A histidine in a loop, followed directly by a glutamine and an aspartate, marks this site on the CdiI immunity protein domain-containing protein from Pseudomonas. Nearby helices and loops add acidic and aromatic side chains.

Target sequence: MSTKFPELHDFFGAYFHQDWTVEHDAAEQVIDAFLVESDPEDLALVRHELDLLLEQRKGEMELREYLLRELSCYYCYWNEWESGDIWLRHIAKKLDNGI

Starting antibody Fv: VH: EVQLVQSGAEVKKPGESLKISCKGSGYDFGKSISGWVRQMPGKGLEWMGMIALRSSKIRYSPSFQGQVTISADKSITTAYLQWSSLKASDTAMYYCARQPVYYYEWSDSPWGQGTLVTVSS VL: DIVMTQTPLSSPVTLGQPASISCRSSQSLVPTFGENSLSWLQQRPGQPPRLLIYKASNRASGVPDRFSGSGAGTDFTLKISRVEAEDVGVYYCMQRLQGTVTFGGGTKVEIK

All structures and binding effects were computed, not measured. Numbering runs sequentially along each chain; antibody residues are marked heavy or light, and unmarked residues belong to the target. Each round was compared with the parent sequence, the best design up to that point.

## Round 1: heavy 101

Heavy p.Val101Thr was predicted to weaken binding. The CDR-H3 valine had rested against target His17, and the variant could not be placed reliably. Threonine is similar in shape but trades a methyl for a hydroxyl, suggesting that this contact prefers a nonpolar surface.

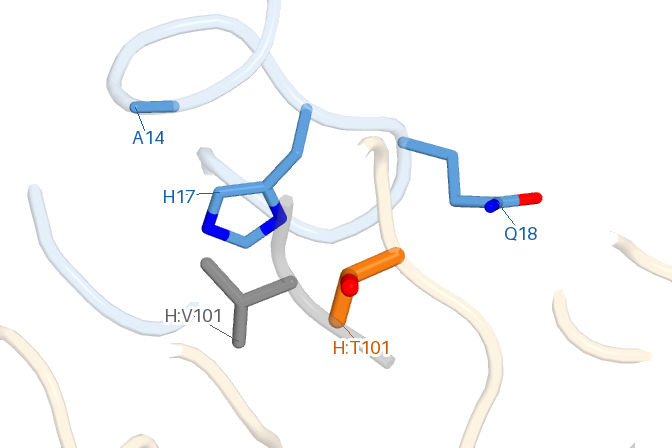
Heavy p.Val101Thr, old side chain in gray and new in orange, with target Ala14, His17 and Gln18 in blue. Dashes in these pictures mark polar contacts in a single prediction; some don't hold up in repeat predictions, and the text doesn't count them.

## Round 2: heavy 59 and 101

The calculation disfavored heavy p.Arg59Gly with heavy p.Val101Gly. The original side chains had lain against Val22 and His17, respectively. Glycine offers neither surface, but the resulting pose was uncertain and the two effects could not be separated.

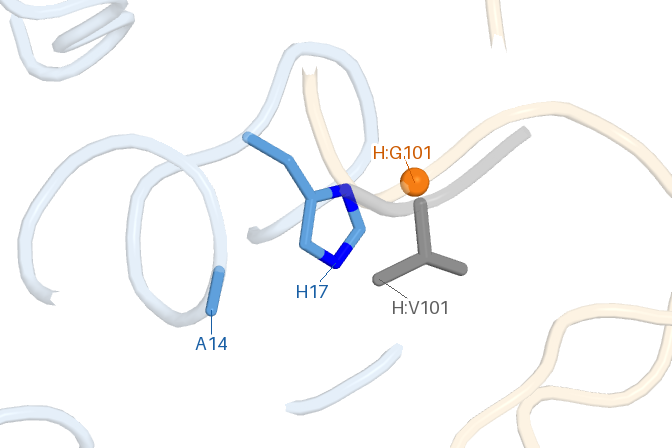
Heavy p.Val101Gly beside target Ala14 and His17.

## Round 3: heavy 103

Heavy p.Tyr103His was predicted to be deleterious. The CDR-H3 tyrosine had contacted His9 and Asp10, hydrogen bonding to the latter. No dependable complex emerged, perhaps because the smaller ring could not reach as far.

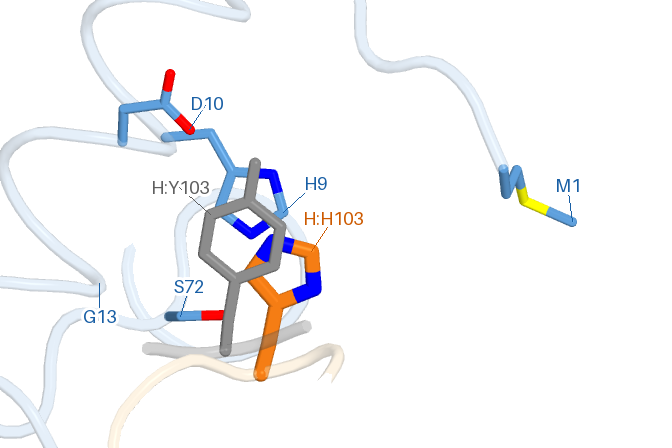
Heavy p.Tyr103His near target His9, Asp10 and Ser72.

## Round 4: light 96

Light p.Arg96Gly was computed to be unfavorable. This CDR-L3 arginine had made a salt bridge to Asp19 and a backbone hydrogen bond to Gln18. The variant's placement was unresolved, plausibly because Asp19 lost its only charged partner.

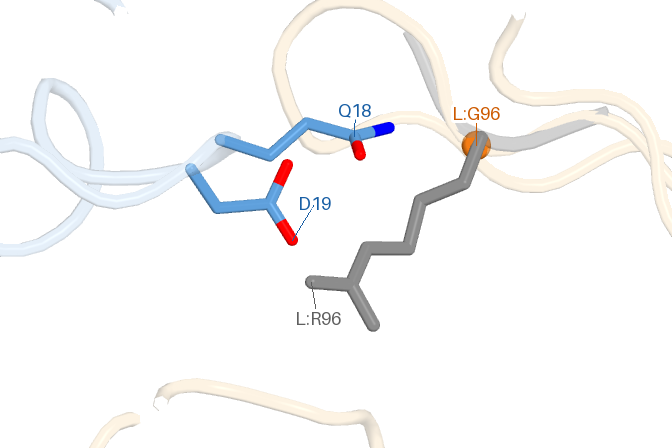
Light p.Arg96Gly laid onto the earlier pose, with target Gln18 and Asp19.

## Round 5: heavy 103 and light 96

Together, heavy p.Tyr103Lys and light p.Arg96Asp were predicted to weaken binding. They removed the ring beside His9 and Asp10 and reversed the charge facing Asp19. Either could explain the lack of a credible pose.

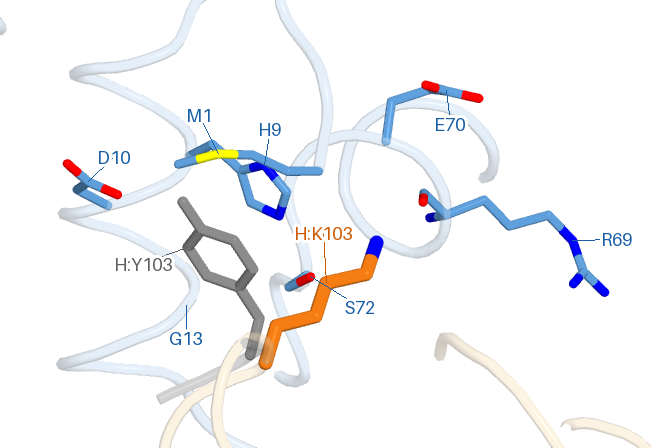
Heavy p.Tyr103Lys laid onto the earlier pose, near target His9, Asp10 and Arg69.

## Round 6: heavy 55 and 103

Heavy p.Ser55Val with heavy p.Tyr103Arg was disfavored by the calculation. The pair removed a hydroxyl beside Glu23 and the tyrosine that bonded to Asp10. The complex was too uncertain to show which mattered more.

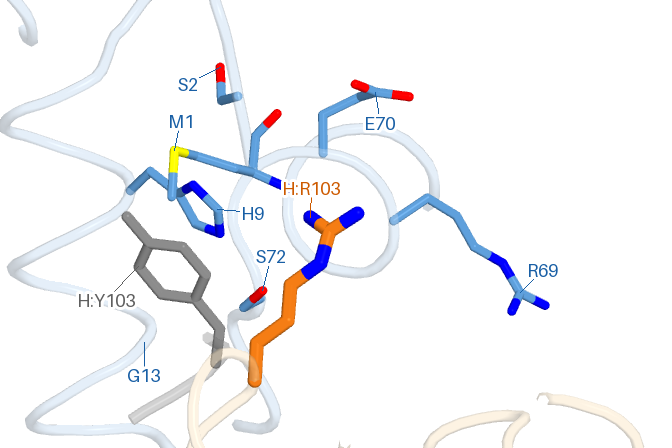
Heavy p.Tyr103Arg near target His9, Arg69 and Glu70.

## Round 7: heavy 33

Heavy p.Ile33Gly was predicted to be deleterious, leaving the starting design as the parent sequence. The CDR-H1 isoleucine had only grazed His17 and Asp19, so its contacts did not explain the loss of a reliable pose. It may have supported the surrounding loops.

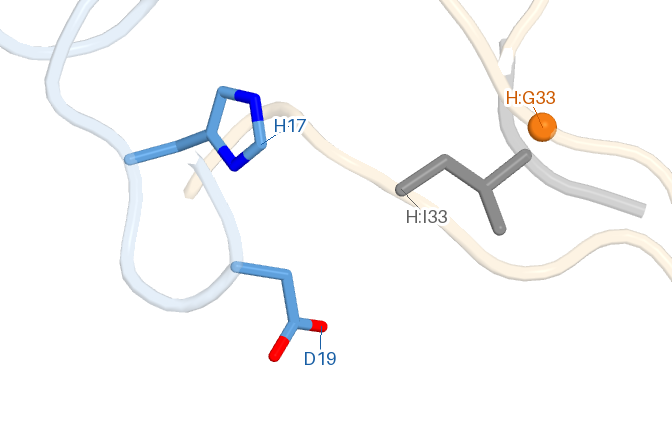
Heavy p.Ile33Gly with target His17 and Asp19.

## Round 8: light 32 and 101

Light p.Thr32Asp with light p.Val101Arg was predicted to strengthen binding, and both were carried forward. Light Arg101 formed a salt bridge to Asp19, where valine had made no consistent contact. Light Asp32 skimmed Trp78, as threonine had, and also Asn79.

Elsewhere, light Phe33 reached Arg64 and light Ser37 hydrogen bonded to Gln18, while heavy Tyr103 lost its packing against Asp10. The new charge pair was a plausible cause, although neither mutation was tested alone.

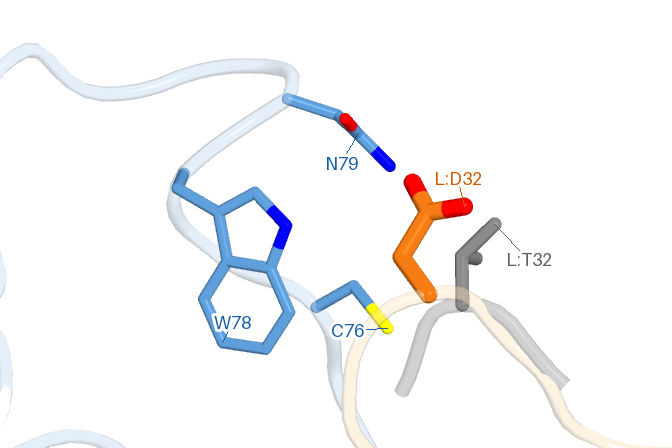
Light p.Thr32Asp beside target Cys76, Trp78 and Asn79.

## Round 9: light 55

The calculation favored light p.Lys55Pro, which joined the parent sequence. The CDR-L2 lysine had hydrogen bonded to Tyr74, whereas proline made no lasting contact, so the benefit was probably indirect.

Heavy Lys31, Ile33 and Met50 gained packing against Ala14, His17 and Asp19, respectively. Meanwhile, heavy Lys57 lost its salt bridge to Asp25, heavy Tyr102 left Ala14, and heavy Tyr103 left His9. The antibody appeared to have settled differently on the site.

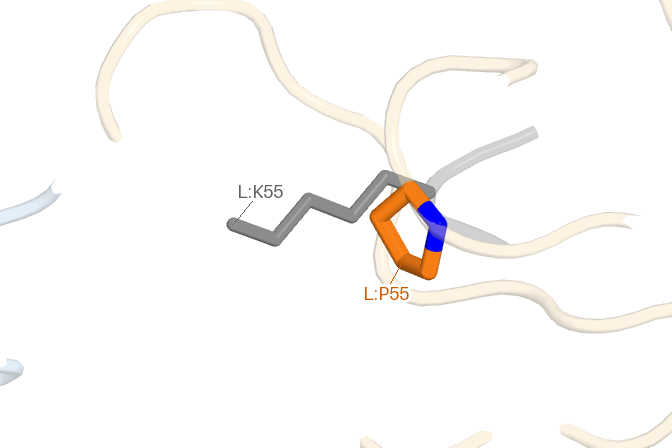
Light p.Lys55Pro, with the old binder laid onto the new pose and no target residue close enough to draw.

## Round 10: heavy 55

Heavy p.Ser55Thr was computed to be unfavorable. The CDR-H2 serine had held Glu23 through side-chain and backbone hydrogen bonds; threonine kept only the packing. Its extra methyl may have disturbed that geometry. Heavy-chain contacts appeared at Thr21, Val22 and Glu23, but the packing gained in round 9 disappeared.

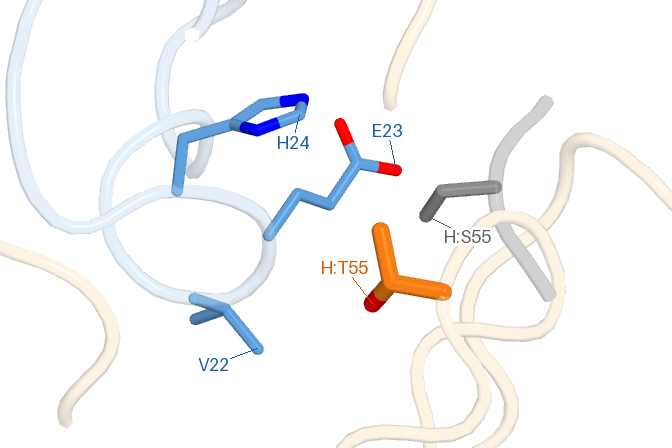
Heavy p.Ser55Thr with target Val22, Glu23 and His24.

## Round 11: heavy 52 and 54

Heavy p.Ala52Arg with heavy p.Arg54Phe was predicted to weaken binding greatly. Heavy Ala52 had touched Glu23, while heavy Arg54 had formed salt bridges to Glu23 and Glu37, hydrogen bonded to His24 and the Ala14 backbone, and leaned on Tyr15. No trustworthy pose remained. Phenylalanine cannot supply that polar network, though crowding by the new arginine may also have contributed.

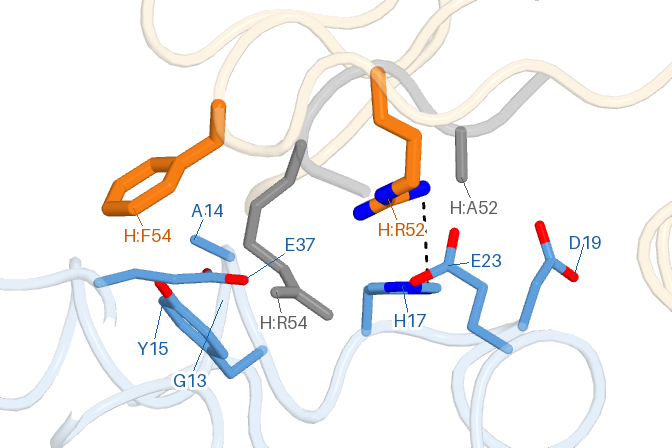
Heavy p.Ala52Arg and p.Arg54Phe among target Ala14, Tyr15, Glu23 and Glu37.

## Round 12: heavy 57 and 102

The calculation strongly disfavored heavy p.Lys57Leu with heavy p.Tyr102Leu. Heavy Leu57 kept the Glu23 contact and added Val22, but carried no positive charge for this acidic patch. Heavy Leu102 kept His9 and Gly13 but lost Ser72. Heavy Ser55 also lost its backbone bond to Glu23, and heavy Tyr103 left Leu68. These modest changes did not clearly explain so large a penalty.

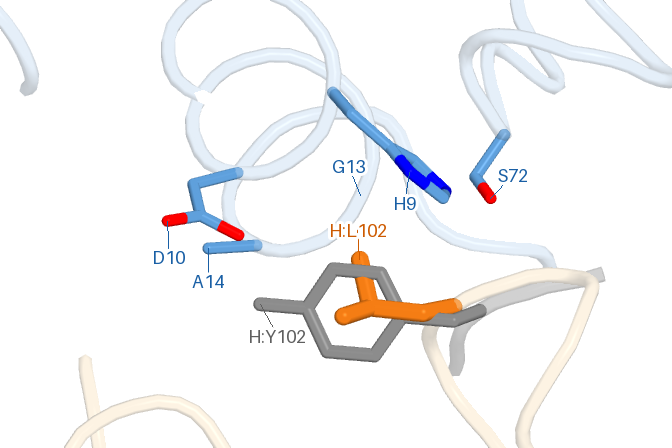
Heavy p.Tyr102Leu near target His9, Gly13 and Ser72.

## Round 13: heavy 52

Heavy p.Ala52Phe was predicted to be beneficial and was retained. Alanine had reached only Glu23, whereas the ring spanned His17, Asp19, Val22 and Glu23, apparently filling available space. Heavy Tyr102 also gained Asp10. This seemed to outweigh the loss of packing by heavy Ile33 and Met50 and of the heavy Ser55 backbone bond.

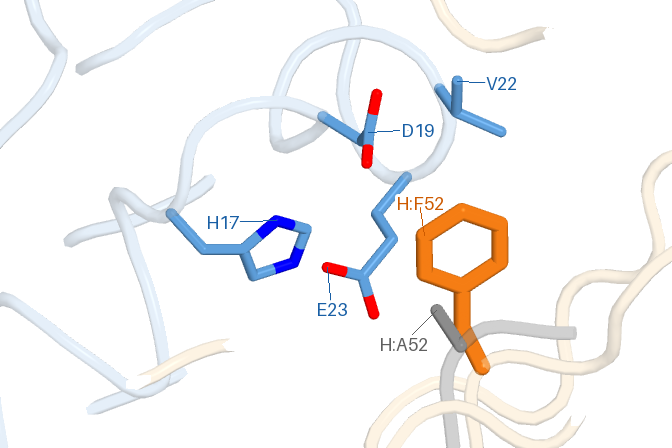
Heavy p.Ala52Phe among target His17, Asp19, Val22 and Glu23.

## Round 14: heavy 52

Heavy p.Phe52Ser was computed to be highly unfavorable. Serine touched and hydrogen bonded to Glu23 but gave up His17, Asp19 and Val22. One polar bond seemed a poor substitute for broad packing, even with added light-chain contacts to Asp19, Tyr74 and Cys76.

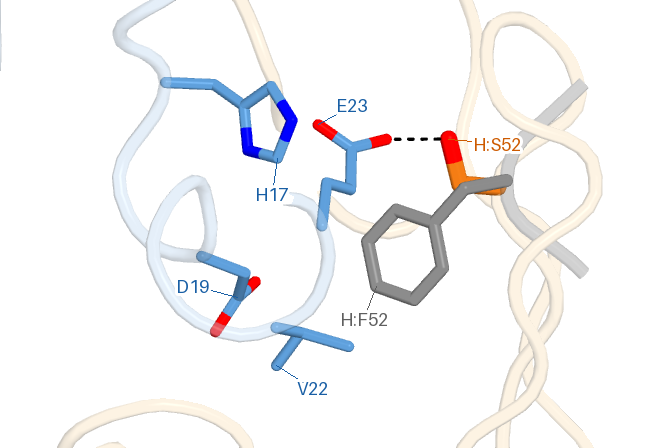
Heavy p.Phe52Ser with target His17, Asp19, Val22 and Glu23.

## Round 15: heavy 52

Heavy p.Phe52Asn was predicted to weaken binding sharply, so phenylalanine stayed. The variant had no well-defined binding mode. Like serine, the smaller, polar asparagine probably could not cover the surface between His17 and Glu23.

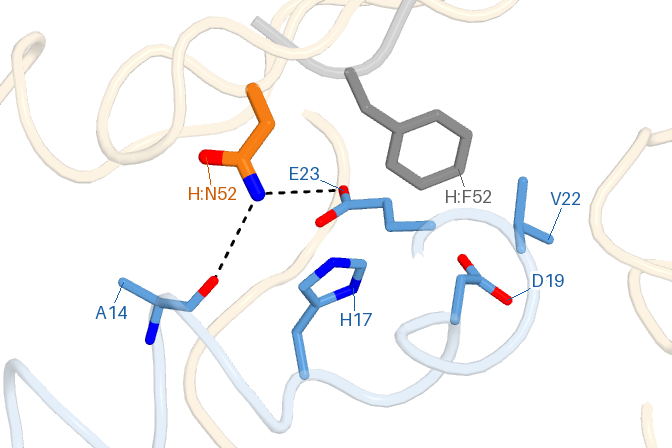
Heavy p.Phe52Asn near target His17, Asp19, Val22 and Glu23.

## Round 16: heavy 102 and light 99

Heavy p.Tyr102Leu with light p.Gly99Gln was predicted to be roughly neutral and was not adopted. Leucine kept Gly13 and Ala14 but lost Asp10, while glutamine settled against Val22, which glycine had only brushed. The result hinted that heavy p.Lys57Leu drove the penalty in round 12, although the parent sequence differed and the glutamine could have compensated here.

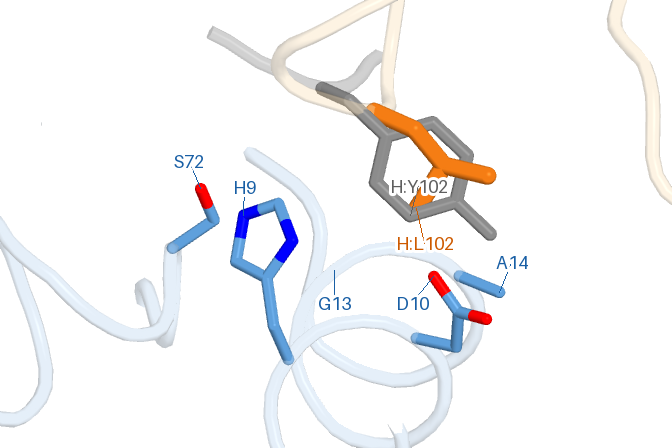
Heavy p.Tyr102Leu beside target Asp10, Gly13 and Ala14.

## Round 17: light 31 and 96

Light p.Pro31Asn with light p.Arg96Glu was favored by the calculation, and both were kept. Neither residue at light 31 engaged the target steadily. Light Arg96 had by now only marginal contact with Gln18 and Asp19, and glutamate hydrogen bonded to Gln18 as light Ser37 released it. Heavy Ile33, heavy Trp106 and light Phe33 gained packing against His17, Gln18 and Tyr74, respectively.

Unlike in rounds 4 and 5, light Arg101 was available to pair with Asp19, which may have freed light 96 for another role. Neither mutation was isolated, however.

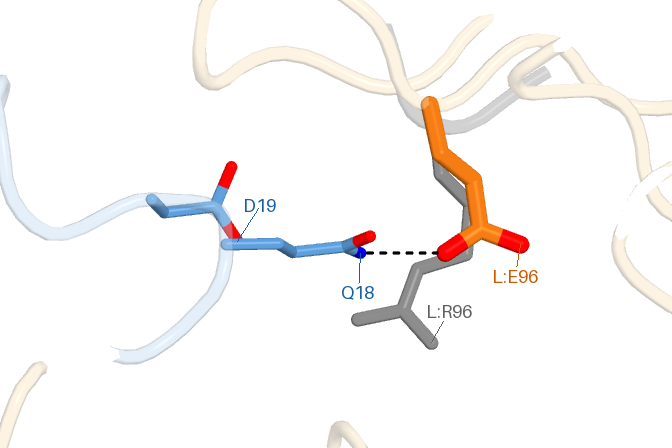
Light p.Arg96Glu with target Gln18 and Asp19.

## The resulting design

The round 17 design ranked best overall and was predicted to bind far more strongly than the start. It carried heavy p.Ala52Phe and light p.Pro31Asn, p.Thr32Asp, p.Lys55Pro, p.Arg96Glu and p.Val101Arg.

Final sequence: VH: EVQLVQSGAEVKKPGESLKISCKGSGYDFGKSISGWVRQMPGKGLEWMGMIFLRSSKIRYSPSFQGQVTISADKSITTAYLQWSSLKASDTAMYYCARQPVYYYEWSDSPWGQGTLVTVSS VL: DIVMTQTPLSSPVTLGQPASISCRSSQSLVNDFGENSLSWLQQRPGQPPRLLIYPASNRASGVPDRFSGSGAGTDFTLKISRVEAEDVGVYYCMQELQGTRTFGGGTKVEIK

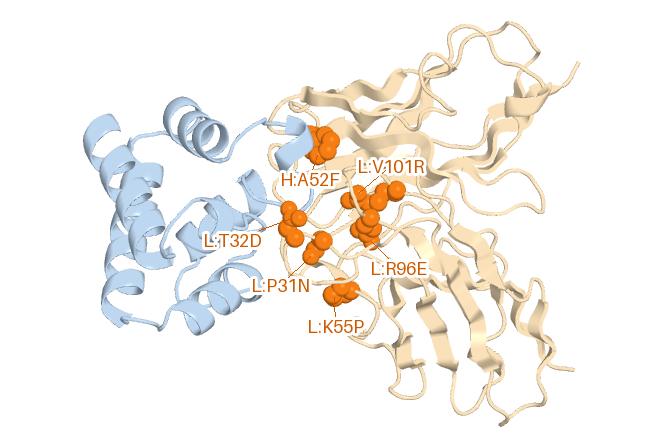
The final complex, with the target pale blue, the binder pale orange and side chains differing from the start as orange spheres.

On the heavy chain, the predictions favored a broad nonpolar ring at 52 across His17, Asp19, Val22 and Glu23, arginine at 54 for Glu23 and Glu37, and serine at 55 to hydrogen bond to Glu23. They also favored valine at heavy 101 against His17 and tyrosine at heavy 103, which finally lay along Leu68, Arg69, Ser72 and Tyr74.

On the light chain, the preferred model had proline at 55, arginine at 101 for Asp19 and a hydrogen bond acceptor at 96 for Gln18. Light Phe33, never varied, covered the aromatic patch around Tyr74 and Trp78.

The calculations argued against small polar residues at heavy 52, branching at heavy 55, glycine at heavy 33, threonine or glycine at heavy 101, and leaving Asp19 without a positive partner. Removing the charge at heavy 54 or 57 also looked costly, though that evidence came only from paired mutations.